Scientist: The target is an Rpn family recombination-promoting nuclease/putative transposase from Bacillota, possibly just one domain of it.

Target sequence: MKIQNPHDKFFKETFGNVEVTKDFLNNYLPQNIMNVIDMNTLEPQKDSFINEELQEGFSDMLFKVNINKKEGYIYFVFEHKSYTSIDIAFQLLKYMIEIWESKIKKEKTDKLPMIIPLVIYHGKGS

Starting minibinder: MTLEEEIKEAMLMAKELAKKYGNEDLQMIAIVIDDNGEPRFVAAGKDDETAEELEEHFEEMAKEQ

Co-folded model of the target and the binder:
Amino acid sequence: MKIQNPHDKFFKETFGNVEVTKDFLNNYLPQNIMNVIDMNTLEPQKDSFINEELQEGFSDMLFKVNINKKEGYIYFVFEHKSYTSIDIAFQLLKYMIEIWESKIKKEKTDKLPMIIPLVIYHGKGS
Amino acid sequence: MTLEEEIKEAMLMAKELAKKYGNEDLQMIAIVIDDNGEPRFVAAGKDDETAEELEEHFEEMAKEQ
Repeated sequence: MKIQNPHDKFFKETFGNVEVTKDFLNNYLPQNIMNVIDMNTLEPQKDSFINEELQEGFSDMLFKVNINKKEGYIYFVFEHKSYTSIDIAFQLLKYMIEIWESKIKKEKTDKLPMIIPLVIYHGKGS
Repeated sequence: MTLEEEIKEAMLMAKELAKKYGNEDLQMIAIVIDDNGEPRFVAAGKDDETAEELEEHFEEMAKEQ
């Protein structure tokens, strides 16, 4: 393991900068969602839910952020290989469940925090 | 099915799980950004009114372009 996936490295170096991520969110999120997001609380998490088998086609970054005064998450998924749409959907469902499971067990809560998944599709676009 | 439709089905499954944990008011939104940089929104909230609010906001953003 080898040579690191260059798309994954670029994605994590780019969005690992919190200010870059804030600028990206300001450009793409609807204003009514931005109004309930406290961008001053945006905090990258070290958690990654993509296993080794999927890393060649996916990169992820999890951010904690207050949404409507409650703890929530923005979960970036960068797809950089030509996977089928059903594969992406299955992985997204798996990741959301794993995020919830991790936070329930770690924080001993019975409530599921809000997750805003952001899927960045970067295939050949045809 | 489109990518957005597949993602919406996954979000509905996740929403059903959230209901079992007592969070019936959970809102979920996925934002899909393609090669052209154009965002598309897939919403799964507690009802259609929540999804319409998100879609209306997207229309407002598109008007600024």

Colleague: Every structure and outcome here is a computed view of the interface, not a laboratory measurement.

Scientist: Does M28L, in the binder's first strand, make the predicted association less stable?

Colleague: No, it becomes more stable, and this mutant is the new baseline. Methionine rests against target M96, while leucine touches both M96 and W100. The branched side chain probably fills this hydrophobic spot better. Nearby, binder N23 gains a hydrogen bond to the backbone of target D110, though some packing is lost elsewhere.

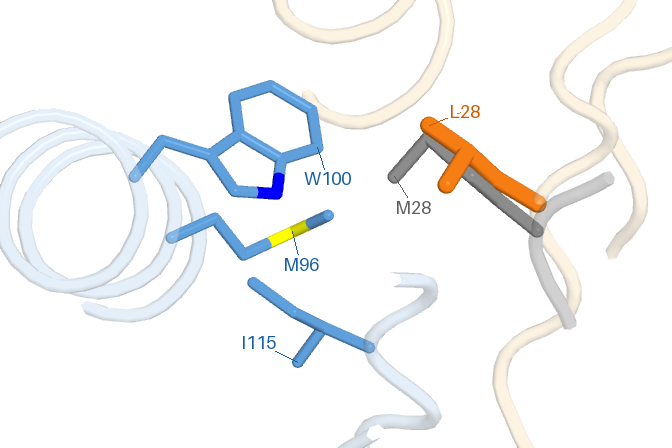
M28L beside target M96, W100 and I115, with the old side chain gray, the new one orange and target residues blue. Dashes in these pictures mark polar contacts in a single prediction; some don't hold up in repeat predictions, and the text doesn't count them.

Scientist: Tighter or looser predicted binding after I7V, in the first helix?

Colleague: Neither, really, so the baseline stays. Isoleucine lies against target A89 and L92, and valine, one carbon shorter, only grazes them. That extra reach seems dispensable.

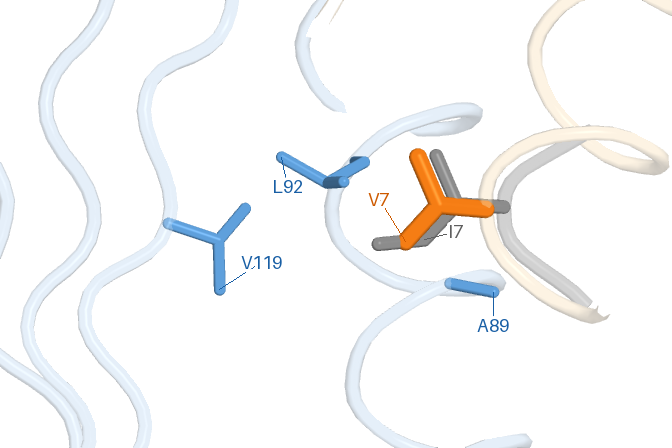
I7V with target A89, L92 and V119.

Scientist: Is A30D, in the first strand, a predicted improvement or a regression?

Colleague: A large regression. Alanine sits against target P117, and with aspartate the binder cannot be placed reliably. A charge pressed against a proline ring would lose water without gaining a partner, which may explain it.

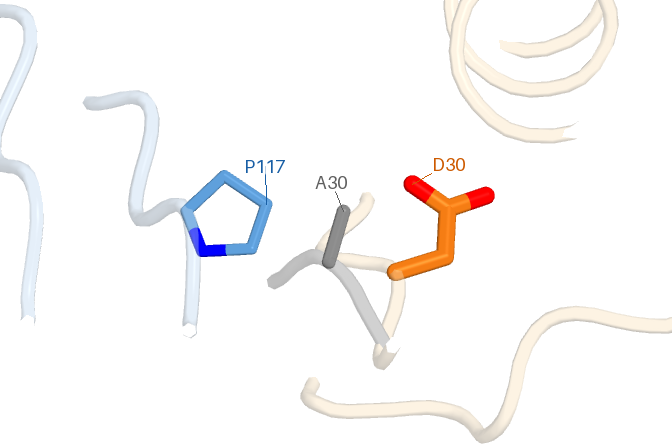
A30D with target P117.

Scientist: Is Q65I, at the binder's C-terminus, predicted to bind worse than the baseline?

Colleague: No, it is equivalent and isn't kept. Glutamine touches target P30, whereas isoleucine finds no lasting partner, and binder M61 loses target N32. These contacts apparently contribute little.

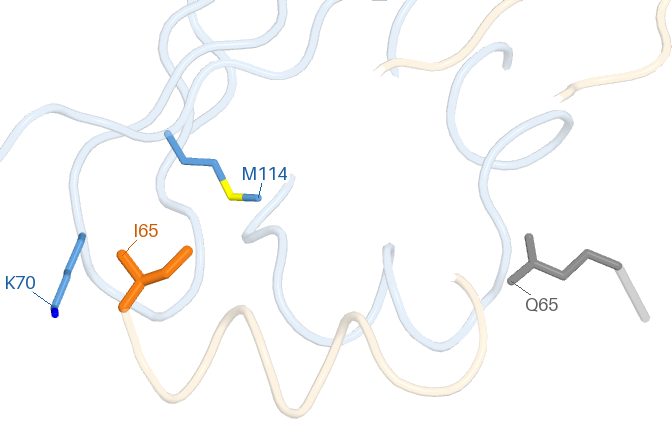
Q65I with target K70 and M114, the old binder superposed on the new pose.

Scientist: Does N23Q, in the loop after the first helix, cost us any predicted binding?

Colleague: Yes, binding is lost, so asparagine stays. It hydrogen-bonds to the backbone of target D110 and L112. Glutamine still touches L112 but makes neither bond, probably because its extra methylene carries the amide out of position.

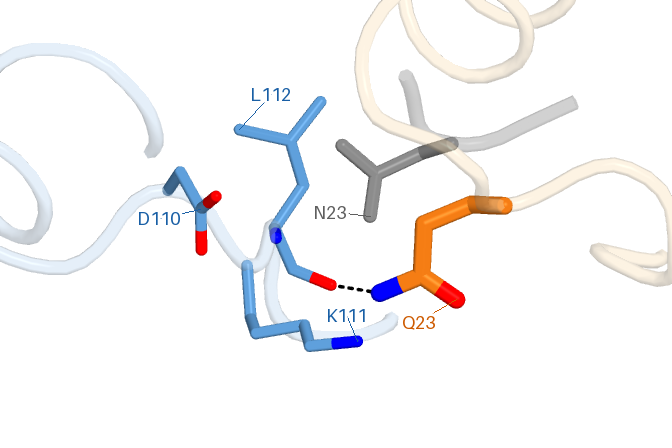
N23Q with target D110, K111 and L112.

Scientist: Do I7N in the first helix and P39A in the second strand make the modelled association less stable?

Colleague: Yes, far less, and no dependable pose emerges. Binder I7 lies against target A89 and L92, while P39 only brushes target Y28. A polar amide would suit that nonpolar helix face poorly, but removing proline could also disturb the fold, so I can't blame either alone.

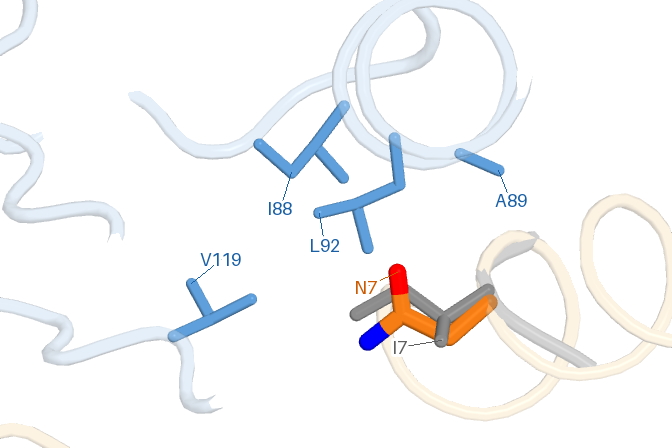
I7N with target I88, A89, L92 and V119.

Scientist: Take L17V in the first helix, L26M in the following loop, and I31V and V32L in the first strand. Tighter or looser?

Colleague: Tighter, by prediction, and all four enter the baseline. Binder residue 17 shifts from target I97 to W100, while residue 26 keeps W100 and trades M114 for L112. V31 lets go of target I116 but retains L29, L118 and its backbone hydrogen bonds to P117 and V119. L32 lightly touches target Y121 as well as V119. This looks like a better hydrophobic fit with the strand pairing preserved, though no single replacement can take the credit.

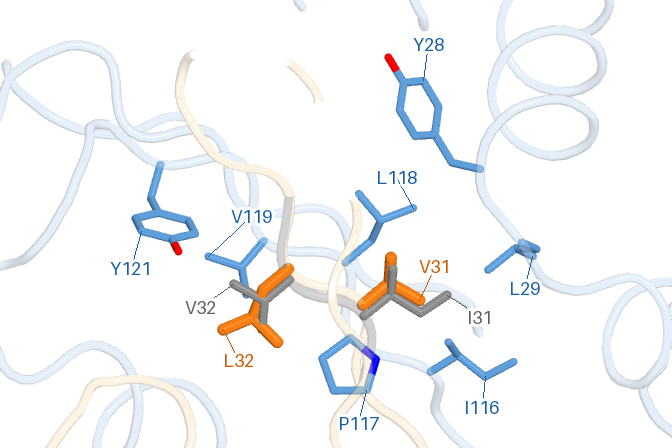
I31V and V32L with target L29, I116, P117, L118, V119 and Y121.

Scientist: Is Y21L in the first helix with H57Y in the second an improvement or a regression?

Colleague: A predicted improvement, and both are carried forward. Leucine keeps the tyrosine's contact with target I104 and adds L112, a good chemical match for two aliphatic side chains. Histidine 57 has no consistent partner in the baseline, whereas tyrosine leans against target N32. Either change could be responsible.

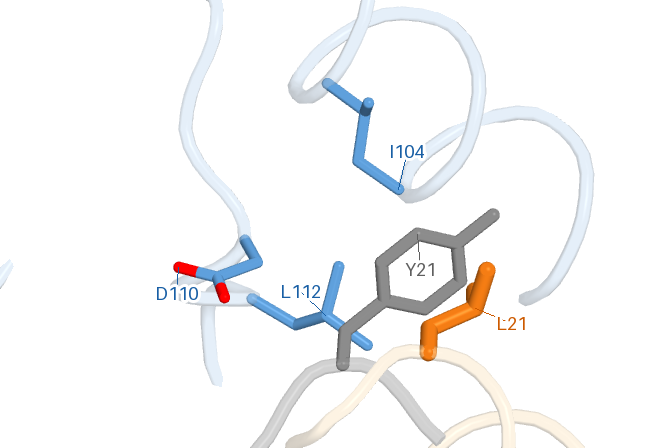
Y21L with target I104, D110 and L112.

Scientist: Is the mutant with A30G in the first strand and D35I just beyond it worse at binding?

Colleague: Yes, it is predicted to be worse, and we drop it. Glycine keeps only a faint contact with target P117. Isoleucine adds target I120 while retaining the aspartate's H122 contact and backbone pairing with Y121. Elsewhere, binder M11 loses target M96 and P117, and binder V17 loses W100. Glycine may loosen the strand, but its effect isn't isolated.

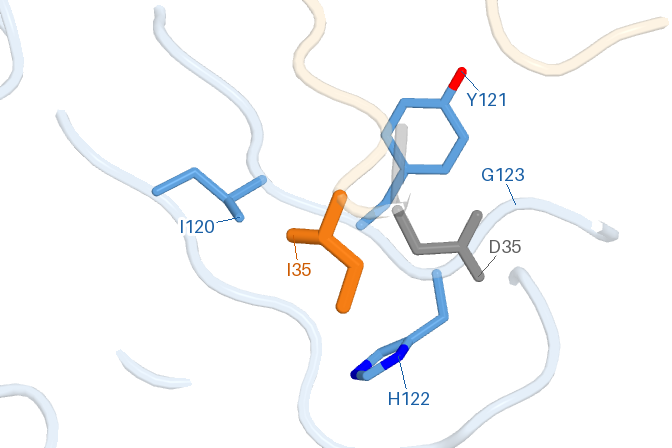
D35I with target I120, Y121, H122 and G123.

Scientist: Do L32S in the first strand and Y57E in the second helix cost us anything?

Colleague: Yes, a great deal of predicted binding. Leucine rests against target Y121, while serine merely skims it and V119. Glutamate keeps the tyrosine's contact with target N32 and even adds a hydrogen bond. That evidently isn't enough, perhaps because two large side chains with nonpolar surface give way to smaller, polar ones.

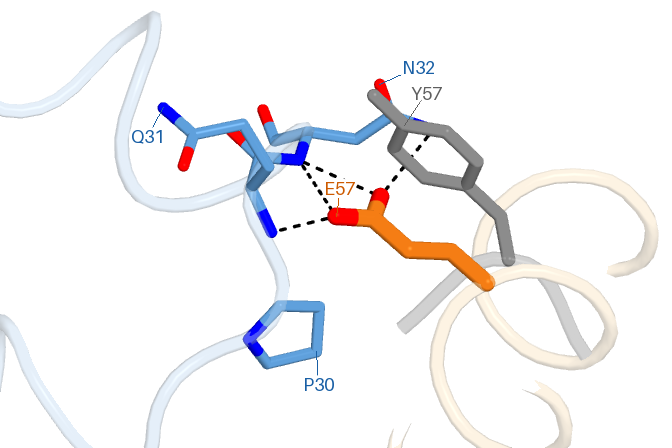
Y57E with target P30, Q31 and N32, the old binder overlaid on the new pose.

Scientist: Does Q27E, in the loop before the first strand, make the computed association less stable?

Colleague: No, stability is about the same, and glutamine stays. Both side chains only brush target M114, so the charge can probably remain in water.

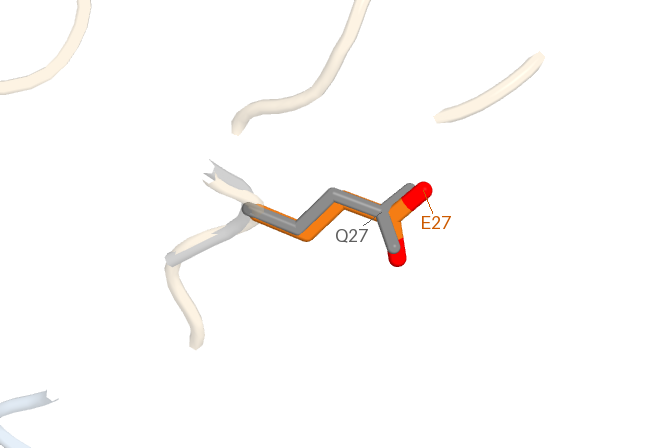
Q27E, with no target residue near enough to draw.

Scientist: Tighter or looser with I7V and K8R together in the first helix?

Colleague: Neither, in the prediction, so neither is adopted. Valine retains target L92 but gives up A89 and V119, and binder L32 picks up V119, possibly compensating. Neither lysine nor arginine at position 8 engages the target consistently.

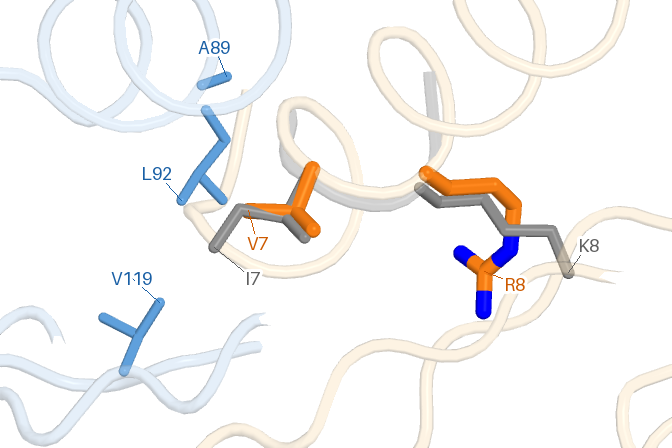
I7V and K8R with target A89, L92 and V119.

Scientist: Is G45A, in the loop after the second strand, an improvement or a regression?

Colleague: A predicted improvement, and it joins the baseline. Neither residue makes lasting contact with the target, although binder M26 regains target W100. The contacts don't really explain the gain. Alanine restricts the backbone more than glycine, so it may steady the binder's fold.

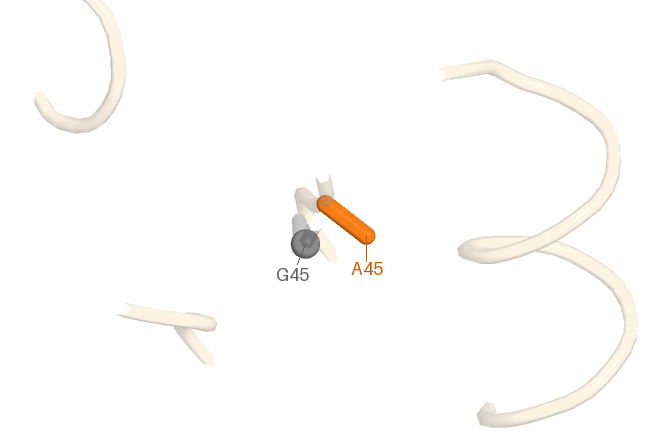
G45A, with no target residue within drawing range.

Scientist: Is I7V with M13E, also in the first helix, predicted to bind worse?

Colleague: No, it is equivalent, and the baseline stands. Position 7 trades target A89 and V119 for L92, with binder L32 again taking up V119. Glutamate touches target L93 just as methionine does, presumably through its methylenes, leaving the charge exposed.

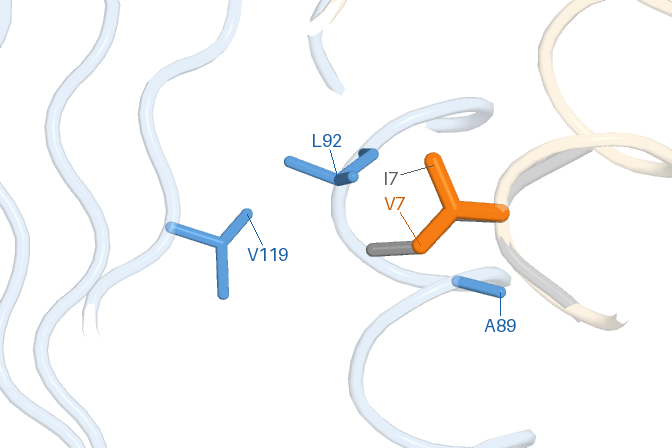
I7V with target A89, L92 and V119.

Scientist: Does M1I at the N-terminus, with E6D, V17N and L21I along the first helix, cost us anything?

Colleague: Yes, predicted binding falls sharply, with no trustworthy pose. In the baseline, binder M1 grazes target S85, E6 touches S85 and I86, V17 meets I97 and W100, and L21 meets I104 and L112. Asparagine would be a poor match for I97 and W100, and all three helix replacements have lower or similarly modest helix propensity. The cause could be shared.

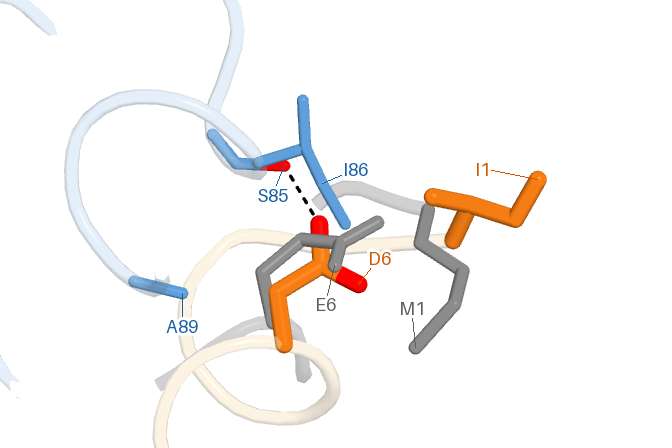
E6D and M1I with target S85, I86 and A89.

Scientist: Do E6Y and A18H in the first helix, L32F in the first strand and F58A in the second helix destabilize the modelled association?

Colleague: Yes, greatly, and the binder's placement becomes uncertain. Three replacements add bulk where the baseline already touches the target: position 6 at S85 and I86, 18 at W100, and 32 at Y121. F58A removes a ring that covers target P30, N32 and I33. Crowding, a cavity or both are plausible.

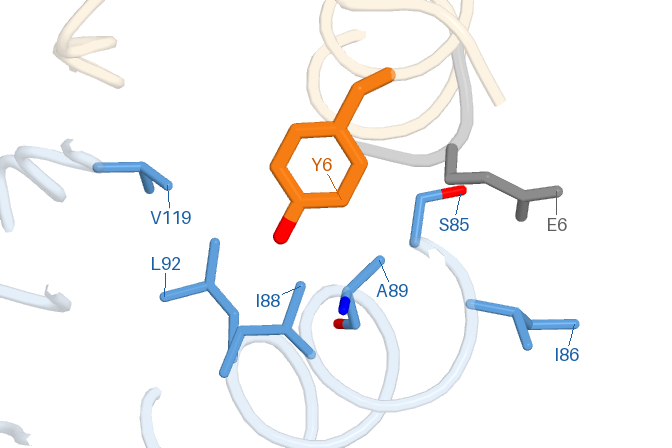
E6Y with target S85, I86, I88 and A89, the mutant superposed on the earlier design's pose.

Scientist: Tighter or looser after I29E and I33L, both in the first strand?

Colleague: Much looser, by prediction, with no convincing arrangement of the complex. Binder I29 touches target I116. Binder I33 nestles against target F24, Y28 and L118 while its backbone pairs with V119 and Y121. Glutamate brings charge to a hydrophobic surface, and both replacements remove the beta-branching that suits strands. Their effects can't be separated here.

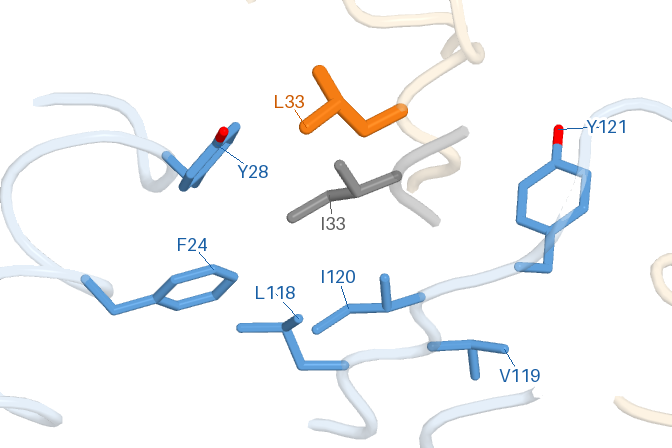
I33L with target F24, Y28, L118, V119 and Y121, the mutant overlaid on the earlier design's pose.

Scientist: What about M13L in the first helix, I33V and D34T in the first strand, and F58V in the second helix: improvement or regression?

Colleague: A predicted regression, so none is kept. Positions 13 and 34 retain target L93 and Y121, respectively. V33 preserves the backbone pairing and target Y28 but loses F24 and L118, and V58 loses target N32. Binder M26 and I29 also slip off target W100 and I116. The smaller side chains probably leave the interface underfilled.

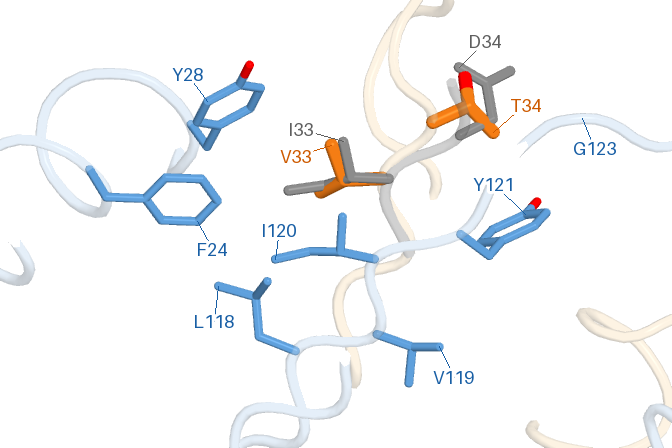
I33V and D34T with target F24, Y28, L118, V119 and Y121.

Scientist: Is V31L, in the first strand, worse at binding than the baseline?

Colleague: Yes, it is predicted to be worse, so valine stays. Leucine keeps target L29 and the backbone pairing, and adds Y28 and L118. However, binder M11 loses target M96 and P117, and binder V17 loses I97. Isoleucine and valine both work here, which suggests that beta-branching matters and that leucine's shape nudges the helix away.

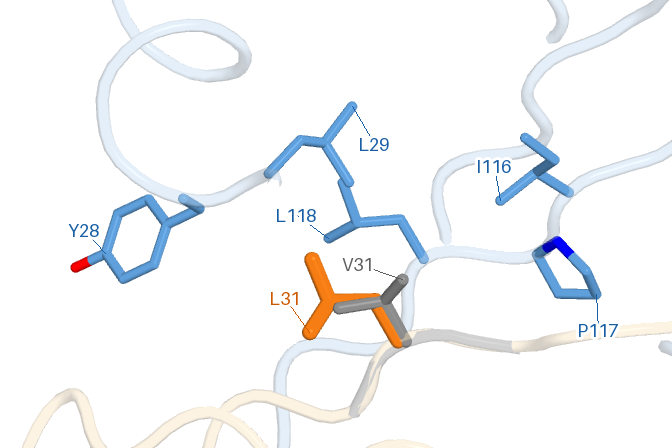
V31L with target Y28, L29, I116, P117 and L118.

Scientist: Which design is best overall?

Colleague: The baseline reached with G45A, which also carries L17V, Y21L, L26M, M28L, I31V, V32L and H57Y. It is predicted to bind far better than the start, with a confidently modelled interface.

Final sequence: MTLEEEIKEAMLMAKEVAKKLGNEDMQLIAVLIDDNGEPRFVAAAKDDETAEELEEYFEEMAKEQ

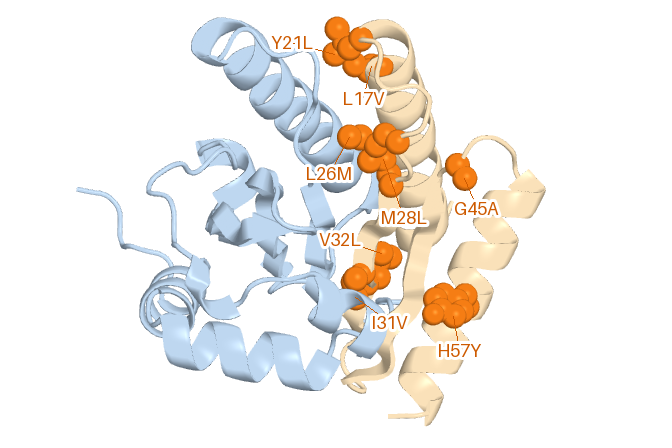
The final complex, with the target pale blue, the binder pale orange and side chains that differ from the start as orange spheres.

Scientist: So what does this target want from a binder?

Colleague: The predictions favor a strand that pairs with target P117 through Y121, surrounded by well-fitted hydrophobic side chains. On the binder, that means alanine at 30, beta-branched residues at 29, 31 and 33, and leucine at 32. Binder A14, V17, A18, M26 and L28 gather around target W100, with L21 against I104 and L112. Asparagine at binder 23 has the right length to bond to the target's loop backbone. Aromatics at binder 57 and 58 cover the patch around target N32, and alanine is preferred to glycine at binder 45.

Binder positions 8, 13, 27 and 65 look tolerant, and 7 accepts isoleucine or valine. The predictions argue against aspartate at 30, glutamine at 23 and leucine at 31. Less certainly, since those replacements come in groups, they disfavor polar residues at 7, 17, 29 and 32, and smaller side chains at 33 and 58.